Changing an antibody Fv at its interface with SdpR

The starting design was an antibody Fv that sat against the bacterial transcriptional repressor SdpR, with loops from both chains gathered around two strands of the target and the turn between them. The structures described here were all computed, as were the effects on binding, and nothing was measured.

Target sequence: MNMDNDLIFKALADKSRRTLLDALCARNGQNLNELCEHLSMSRQAVMKHLHILEDANLVVVHWEGREKLHYLNPVPLQETFGRWIAKYERNRLLALDNLKNILEHDKSSSSPKKRK

Starting design: VH: QVQLVESGGGVVRPGRSLRLSCAASGFTLSDYSMNWVRQAPGKGLEWVAYIGVFSGRKYYRDSVKGRFTISRDDSKNTLYLQMNSLRTEDTAVYYCAREQNVRGRSYHFQDIMDVWGLGTTVTVSS VL: DIVMTQSPLSLSVTPGEPASISCRSSQSLVDDYGYTNLDWYLQKPGHSPQLLIYLASNRASGVPDRFSGSGSGTEYTLKISRVEAEDVGVYYCMQDLHNSITFGQGTKLEIK

Predicted complex (target, then binder):
């Protein structure tokens, strides 16, 4: 089953979670303490944000010893936005084509009676 | 057969340096996190240093921080402990130990020290 | 550093009888994720240490059922329901909560 687009959009709708993703984009493999340095909130709050990102599959984890290392997973973004943008561009092209047809038909059909 | 063999121990005076080696056979060292653990004469076990398999992160007990450096050479399948500014309290048998995950893949792991070497003796005395 | 205190430091047990070893930590070993970072090792005479119990209560592969671990927070117990001759050695509790590992002083178990 494809990834739930609503879950990804919901995960991205928070500035703190976007900050965390940007931090991982700049340097992958950070533990909780390092990720907390990017935000001014409690450790528990950061953990909740990370769980939301994990549930959306935007962050994947690798445990090494007693540390949970976090990695940016760009696949859901690529799939969601790539498909969504393509769909939007296709619909734009279809809409422009329909408008063109209406204008050309309107011009033809709304002309005064031609004599003959 | 899986094996760890330490070497490079000896008798040195305080302030001097030694480099310990831990040669791995029967497995690829770069697949595992590694530790150094020491045991002073008639005393218990004392952790010294750690190096992570994926992250390359290094951690040290406070009393050796800044003096000891853990490293590995994957081409030689060998772990090292560089010990500088040695003190009498560093006198011990030094073991290298391999960490193994007991719970599987990328979900919450407990790493345990499953393979230990036979140890190499370091004596620091005036 | 987290201090690990074992008691007793020495234990003499008649074969077939139970044994109990306590380990107390200077602070809670429960991490941010709810796991208790306490392990037990046995060092038999002339041998390297071997893992017995991890995460306070899980037996390592190949460890007999007579070994069990319990506890949480700062108080932990290793129990041997029926001591056998092969159980002789020094038992260590170990914590690996943060970036620092510490062992207890060890408990020497002898038969008799």

Numbering runs sequentially along each chain. Antibody residues are marked heavy or light, and the others belong to the target.

The second heavy-chain loop lay along one strand. Heavy V53, F54 and S55 made backbone hydrogen bonds to target E64, while heavy R57 and Y59 reached target E67. From the third loop, heavy H108 and F109 rested against target W63, and heavy D111 met target G65 in the turn. Light D96 lay against target R66, and light D32 and Y33 extended the interface to the target's helices. This design was the first template, meaning the best design so far, on which each round's changes were made.

In round one, light Y33->I made predicted affinity fall sharply. The tyrosine had nestled among target M47, W63 and K68, and with isoleucine the antibody could not be placed reliably. A shorter, branched side chain probably could not cover the surface that the ring had spanned.

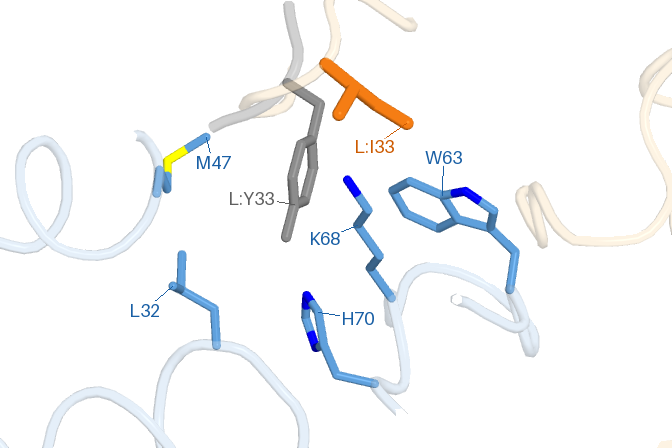
Light Y33->I, laid onto the earlier design's pose, with the old side chain gray, the new one orange, and target L32, M47, W63, K68 and H70 blue. The close-ups each come from a single predicted structure, whose polar contacts are dashed; the text follows the consensus of the predictions, so the two can differ.

Round two combined heavy H108->F with light L97->Q and came out behind in the prediction. The histidine had rested on target W63, whereas the leucine had only grazed target R66. The variant's position was too uncertain to read new contacts from, and neither change could be singled out as the cause.

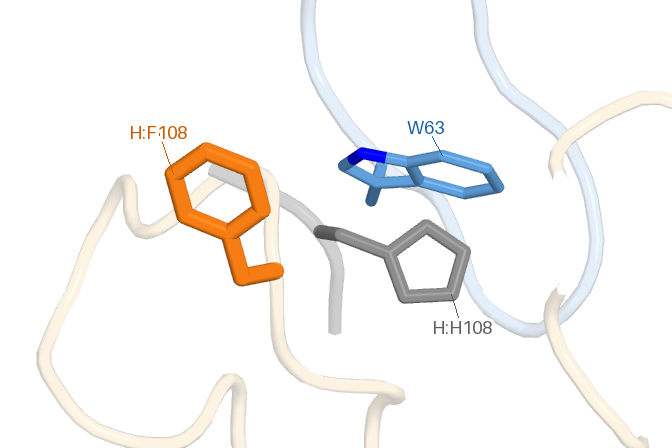
Heavy H108->F beside target W63.

With heavy F54->T, in round three, predicted affinity fell a long way. The phenylalanine had leaned on target H62 while its backbone bonded to target E64, and the variant gave no dependable arrangement of the complex. Threonine has the same backbone groups, so the loss of the large nonpolar side chain was the likelier problem.

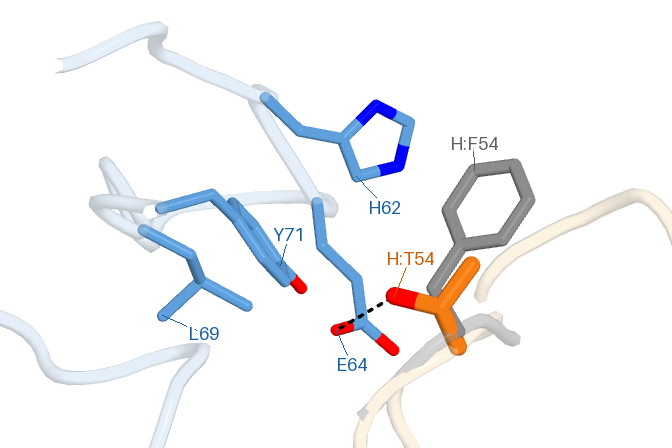
Heavy F54->T with target H62, E64, L69 and Y71.

Round four tried light D96->N, and predicted affinity stayed about level. The aspartate had lain against target R66 and bonded to it through the backbone, and the asparagine also touched that arginine and hydrogen-bonded to it. A negative charge seemed dispensable here, but with nothing gained, the template stayed as it was.

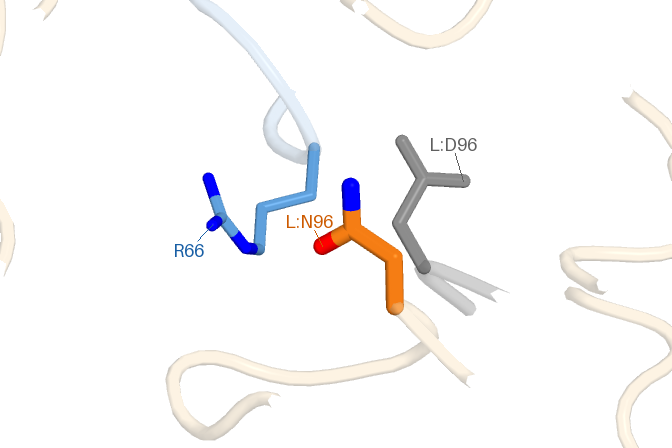
Light D96->N next to target R66.

Heavy R57->N and light L97->E, in round five, came out far behind in the prediction. The arginine had formed salt bridges with target E34 and E67 and a hydrogen bond to the backbone of target G29, despite the like charge of target R27 nearby. Light L97 had hardly met the target. No trustworthy placement emerged. A short, neutral asparagine would be expected to lose those salt bridges, although the new glutamate may have shared the blame.

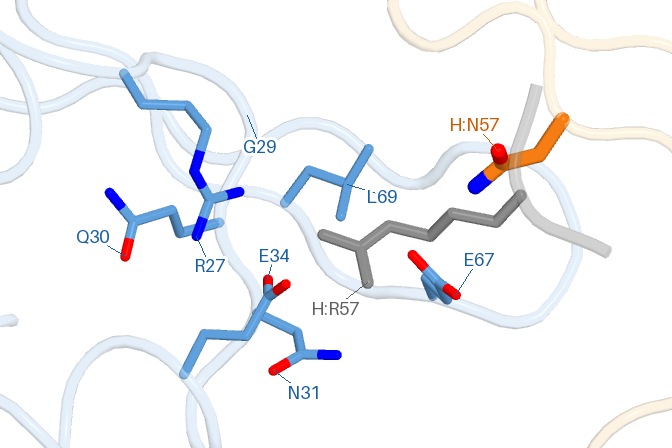
Heavy R57->N among target R27, G29, E34 and E67.

In round six, heavy V53->K went in with light D32->F, and predicted affinity fell steeply. The valine had sat against target E64, and the aspartate had paired with target R43 while touching target L32 and M47. Phenylalanine cannot make that salt bridge, which offered one explanation, but the complex was too poorly defined to show what either new side chain did.

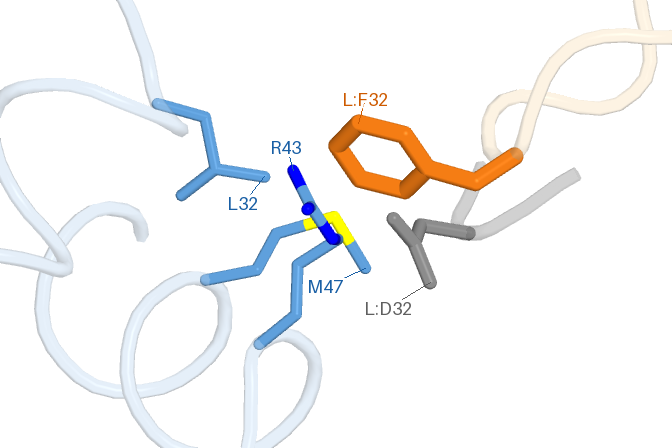
Light D32->F facing target L32, R43 and M47.

Round seven made the single change heavy N101->K, and predicted affinity rose. The asparagine had made no consistent contact, whereas the lysine hydrogen-bonded to the backbone of target W63. Its extra length presumably brought a donor within reach of the strand's carbonyl oxygen. Heavy Q110 and light N37 also came against target R66, the latter with a hydrogen bond, while heavy V53 lost its packing against target E64. This variant became the template.

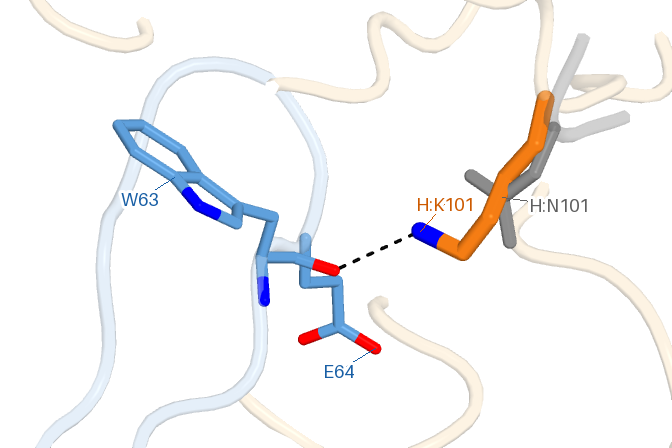
Heavy N101->K near target W63 and E64.

Heavy H108->D and heavy I112->V followed in round eight and came out ahead in the prediction. Like the histidine, the aspartate lay against target W63, but it added a hydrogen bond, plausibly because a carboxylate suits the NH of the indole ring. The valine just brushed target R66, where the isoleucine had had no regular partner. Heavy Q110 and light Y35 also closed onto target W63, and heavy D111 gained a bond from its backbone to that of target G65. The credit could not be divided, and both changes were carried forward.

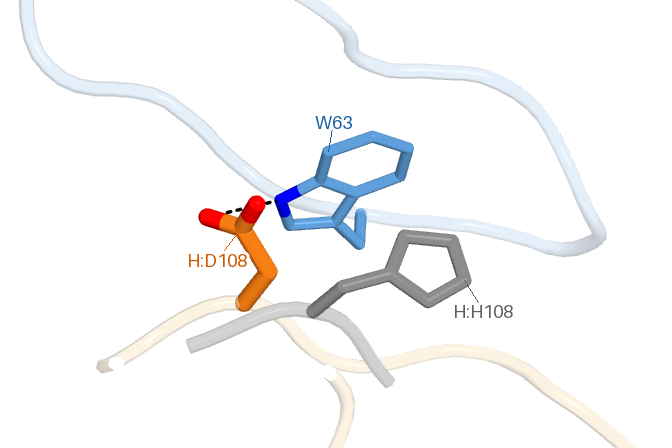
Heavy H108->D beside target W63.

In round nine, heavy F109->P with heavy Q110->L brought a rise in predicted affinity. By then the phenylalanine had only been skimming target W63, and the proline settled against it. The leucine kept the glutamine's contact with target W63 but gave up the one with target R66. Compact nonpolar side chains may have fitted the indole better, and proline may have steadied the loop, though neither change was tested alone. The pair entered the template.

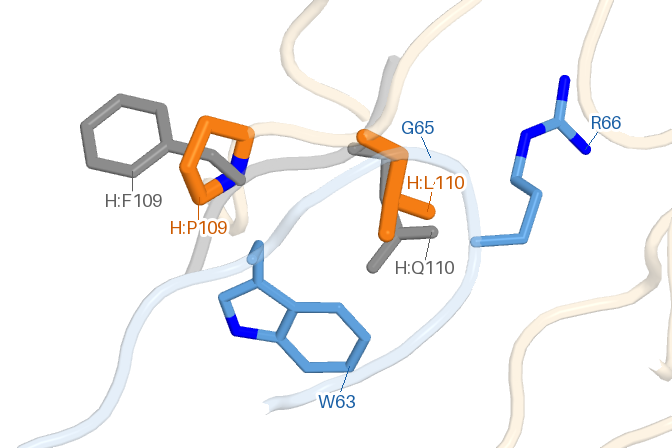
Heavy F109->P and heavy Q110->L with target W63, G65 and R66.

Round ten paired heavy F54->I with heavy D111->S and finished far behind in the prediction. The isoleucine kept the contacts with target H62 and E64 but lost one that the ring had by then made with target Y71. The serine still touched target G65, but the aspartate's hydrogen bonds to target G65 and R66 were gone. Heavy V53 regained its packing against target E64, evidently to little avail. This round alone could not tell which loss mattered more.

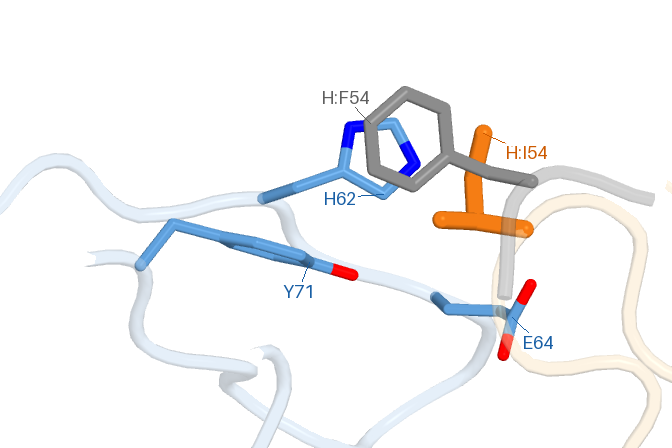
Heavy F54->I alongside target H62, E64 and Y71.

When round eleven introduced heavy S33->T and light D32->R, predicted affinity fell heavily, and the antibody's position became uncertain. The serine had made only glancing contact with target E64, whereas the aspartate had held the salt bridge to target R43. An arginine there would probably turn attraction into repulsion. Both replacements of light D32 had now fared badly, although each had come with a second change.

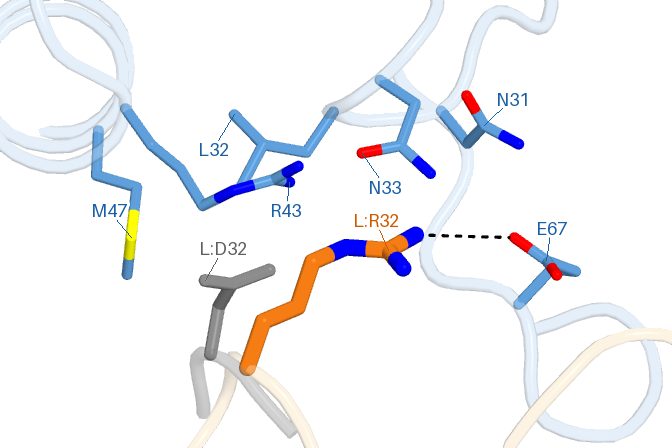
Light D32->R with target L32, R43 and M47 and their neighbours.

Light Y35->F and light L55->D, in round twelve, came out behind the template in the prediction. The phenylalanine lay on target W63 as the tyrosine had, and the aspartate lost the leucine's faint contact with target R66. Further away, heavy L110 shifted from target W63 to R66, and heavy D111 lost its backbone-to-backbone bond with target G65. The cost may therefore have been indirect, since the changed positions themselves explained little.

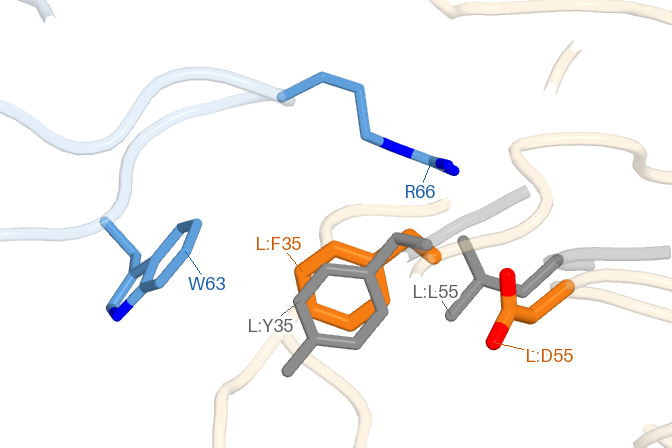
Light Y35->F and light L55->D with target W63 and R66.

Round thirteen put heavy V53->D together with heavy F54->I and left predicted affinity essentially unchanged. The aspartate kept the backbone bond to target E64, packed against that residue and added a hydrogen bond to target H62, but it also brought two negative charges close together. The isoleucine again held target H62 and lost target Y71. Elsewhere, heavy L110 reached target R66, and light N99 engaged target E64 and G65. Gains and losses may have cancelled, and neither change was kept. Still, isoleucine was tolerated here, in contrast to the earlier threonine, which suggested that nonpolar bulk counted for more than a ring.

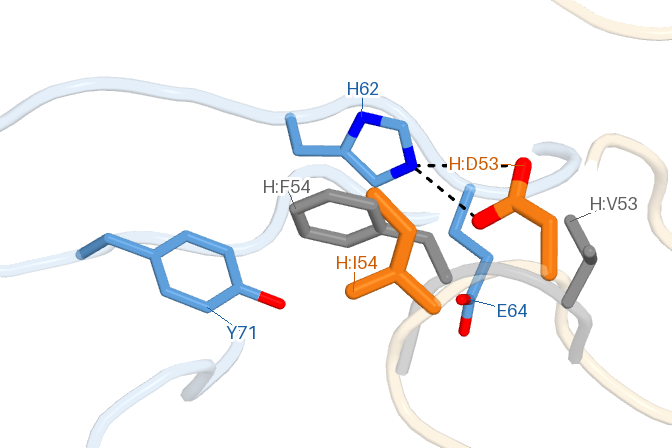
Heavy V53->D and heavy F54->I near target H62, E64 and Y71.

In round fourteen, heavy V53->D with light N37->L came out about even in the prediction. The aspartate again bonded to target H62 while sitting near the like charge of target E64. The leucine replaced the asparagine's hydrogen bond to target R66 with simple packing. Heavy Y50 picked up target G65 and heavy R57 touched target L69, but light Y35 let go of target W63. These new contacts brought no net benefit, and the template was retained.

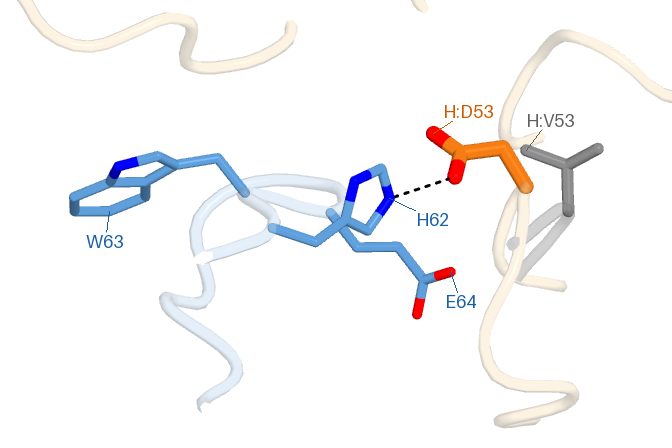
Heavy V53->D with target H62, W63 and E64.

Round fifteen tested heavy D111->S alone, and predicted affinity fell sharply. The aspartate had fitted against target G65, bonding to its backbone through both side chain and main chain, with a further backbone bond to target R66. The serine was left with only a slight touch on that arginine. This change was enough for a large loss by itself, making it the likely main cause in round ten. Glycine leaves the backbone of a turn exposed, and serine was probably too short, and too weak an acceptor, to hold it.

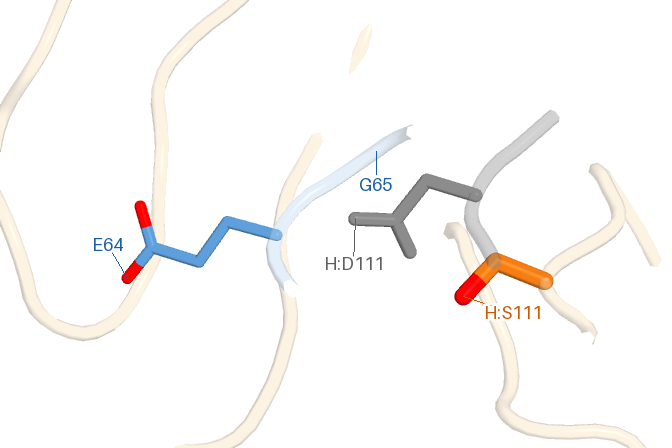
Heavy D111->S beside target E64 and G65.

The best design overall was the one from round nine, which came out far ahead of the start in the prediction and had a confidently modelled interface. It carried heavy N101->K, H108->D, F109->P, Q110->L and I112->V, all in the third heavy-chain loop.

Final design: VH: QVQLVESGGGVVRPGRSLRLSCAASGFTLSDYSMNWVRQAPGKGLEWVAYIGVFSGRKYYRDSVKGRFTISRDDSKNTLYLQMNSLRTEDTAVYYCAREQKVRGRSYDPLDVMDVWGLGTTVTVSS VL: DIVMTQSPLSLSVTPGEPASISCRSSQSLVDDYGYTNLDWYLQKPGHSPQLLIYLASNRASGVPDRFSGSGSGTEYTLKISRVEAEDVGVYYCMQDLHNSITFGQGTKLEIK

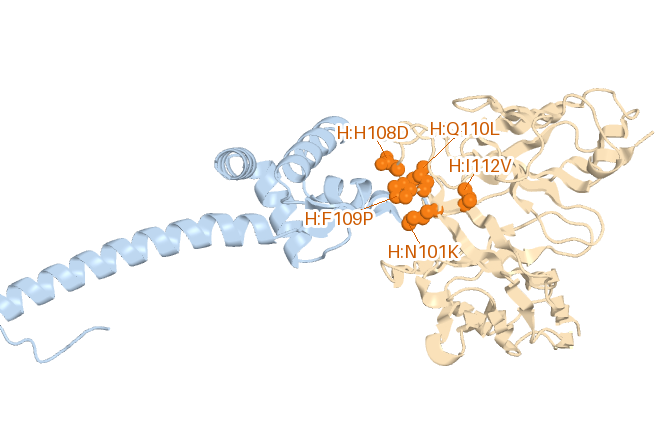
The whole final complex, with the target pale blue, the antibody pale orange, and the side chains that differ from the start shown as orange spheres.

What the predictions favored was a binder that surrounded target W63 and hydrogen-bonded to the strand and turn running from it to target E67. The clearest cases were lysine at heavy 101, reaching the strand's backbone, and aspartate at heavy 111, holding the turn. Heavy D108, P109 and L110 formed a compact surface against the tryptophan, although the hydrogen bond from heavy D108 did not persist in the final model, and the rings of light Y33 and Y35 joined them. Heavy 53 to 55 offered their backbone to target E64, with a bulky nonpolar side chain apparently preferred at heavy 54.

Around that core, the favored design matched charges: heavy R57 with target E34 and E67, light D32 with target R43, and light D39 with target R66. Light 96 accepted a neutral amide, and heavy 53 and light 37 showed some latitude in paired changes. The predictions argued against replacing the ring at light 33 with a branched side chain, and against small polar residues at heavy 54 or 111. Less certainly, because those changes came in pairs, they also argued against removing the positive charge at heavy 57 or the negative charge at light 32.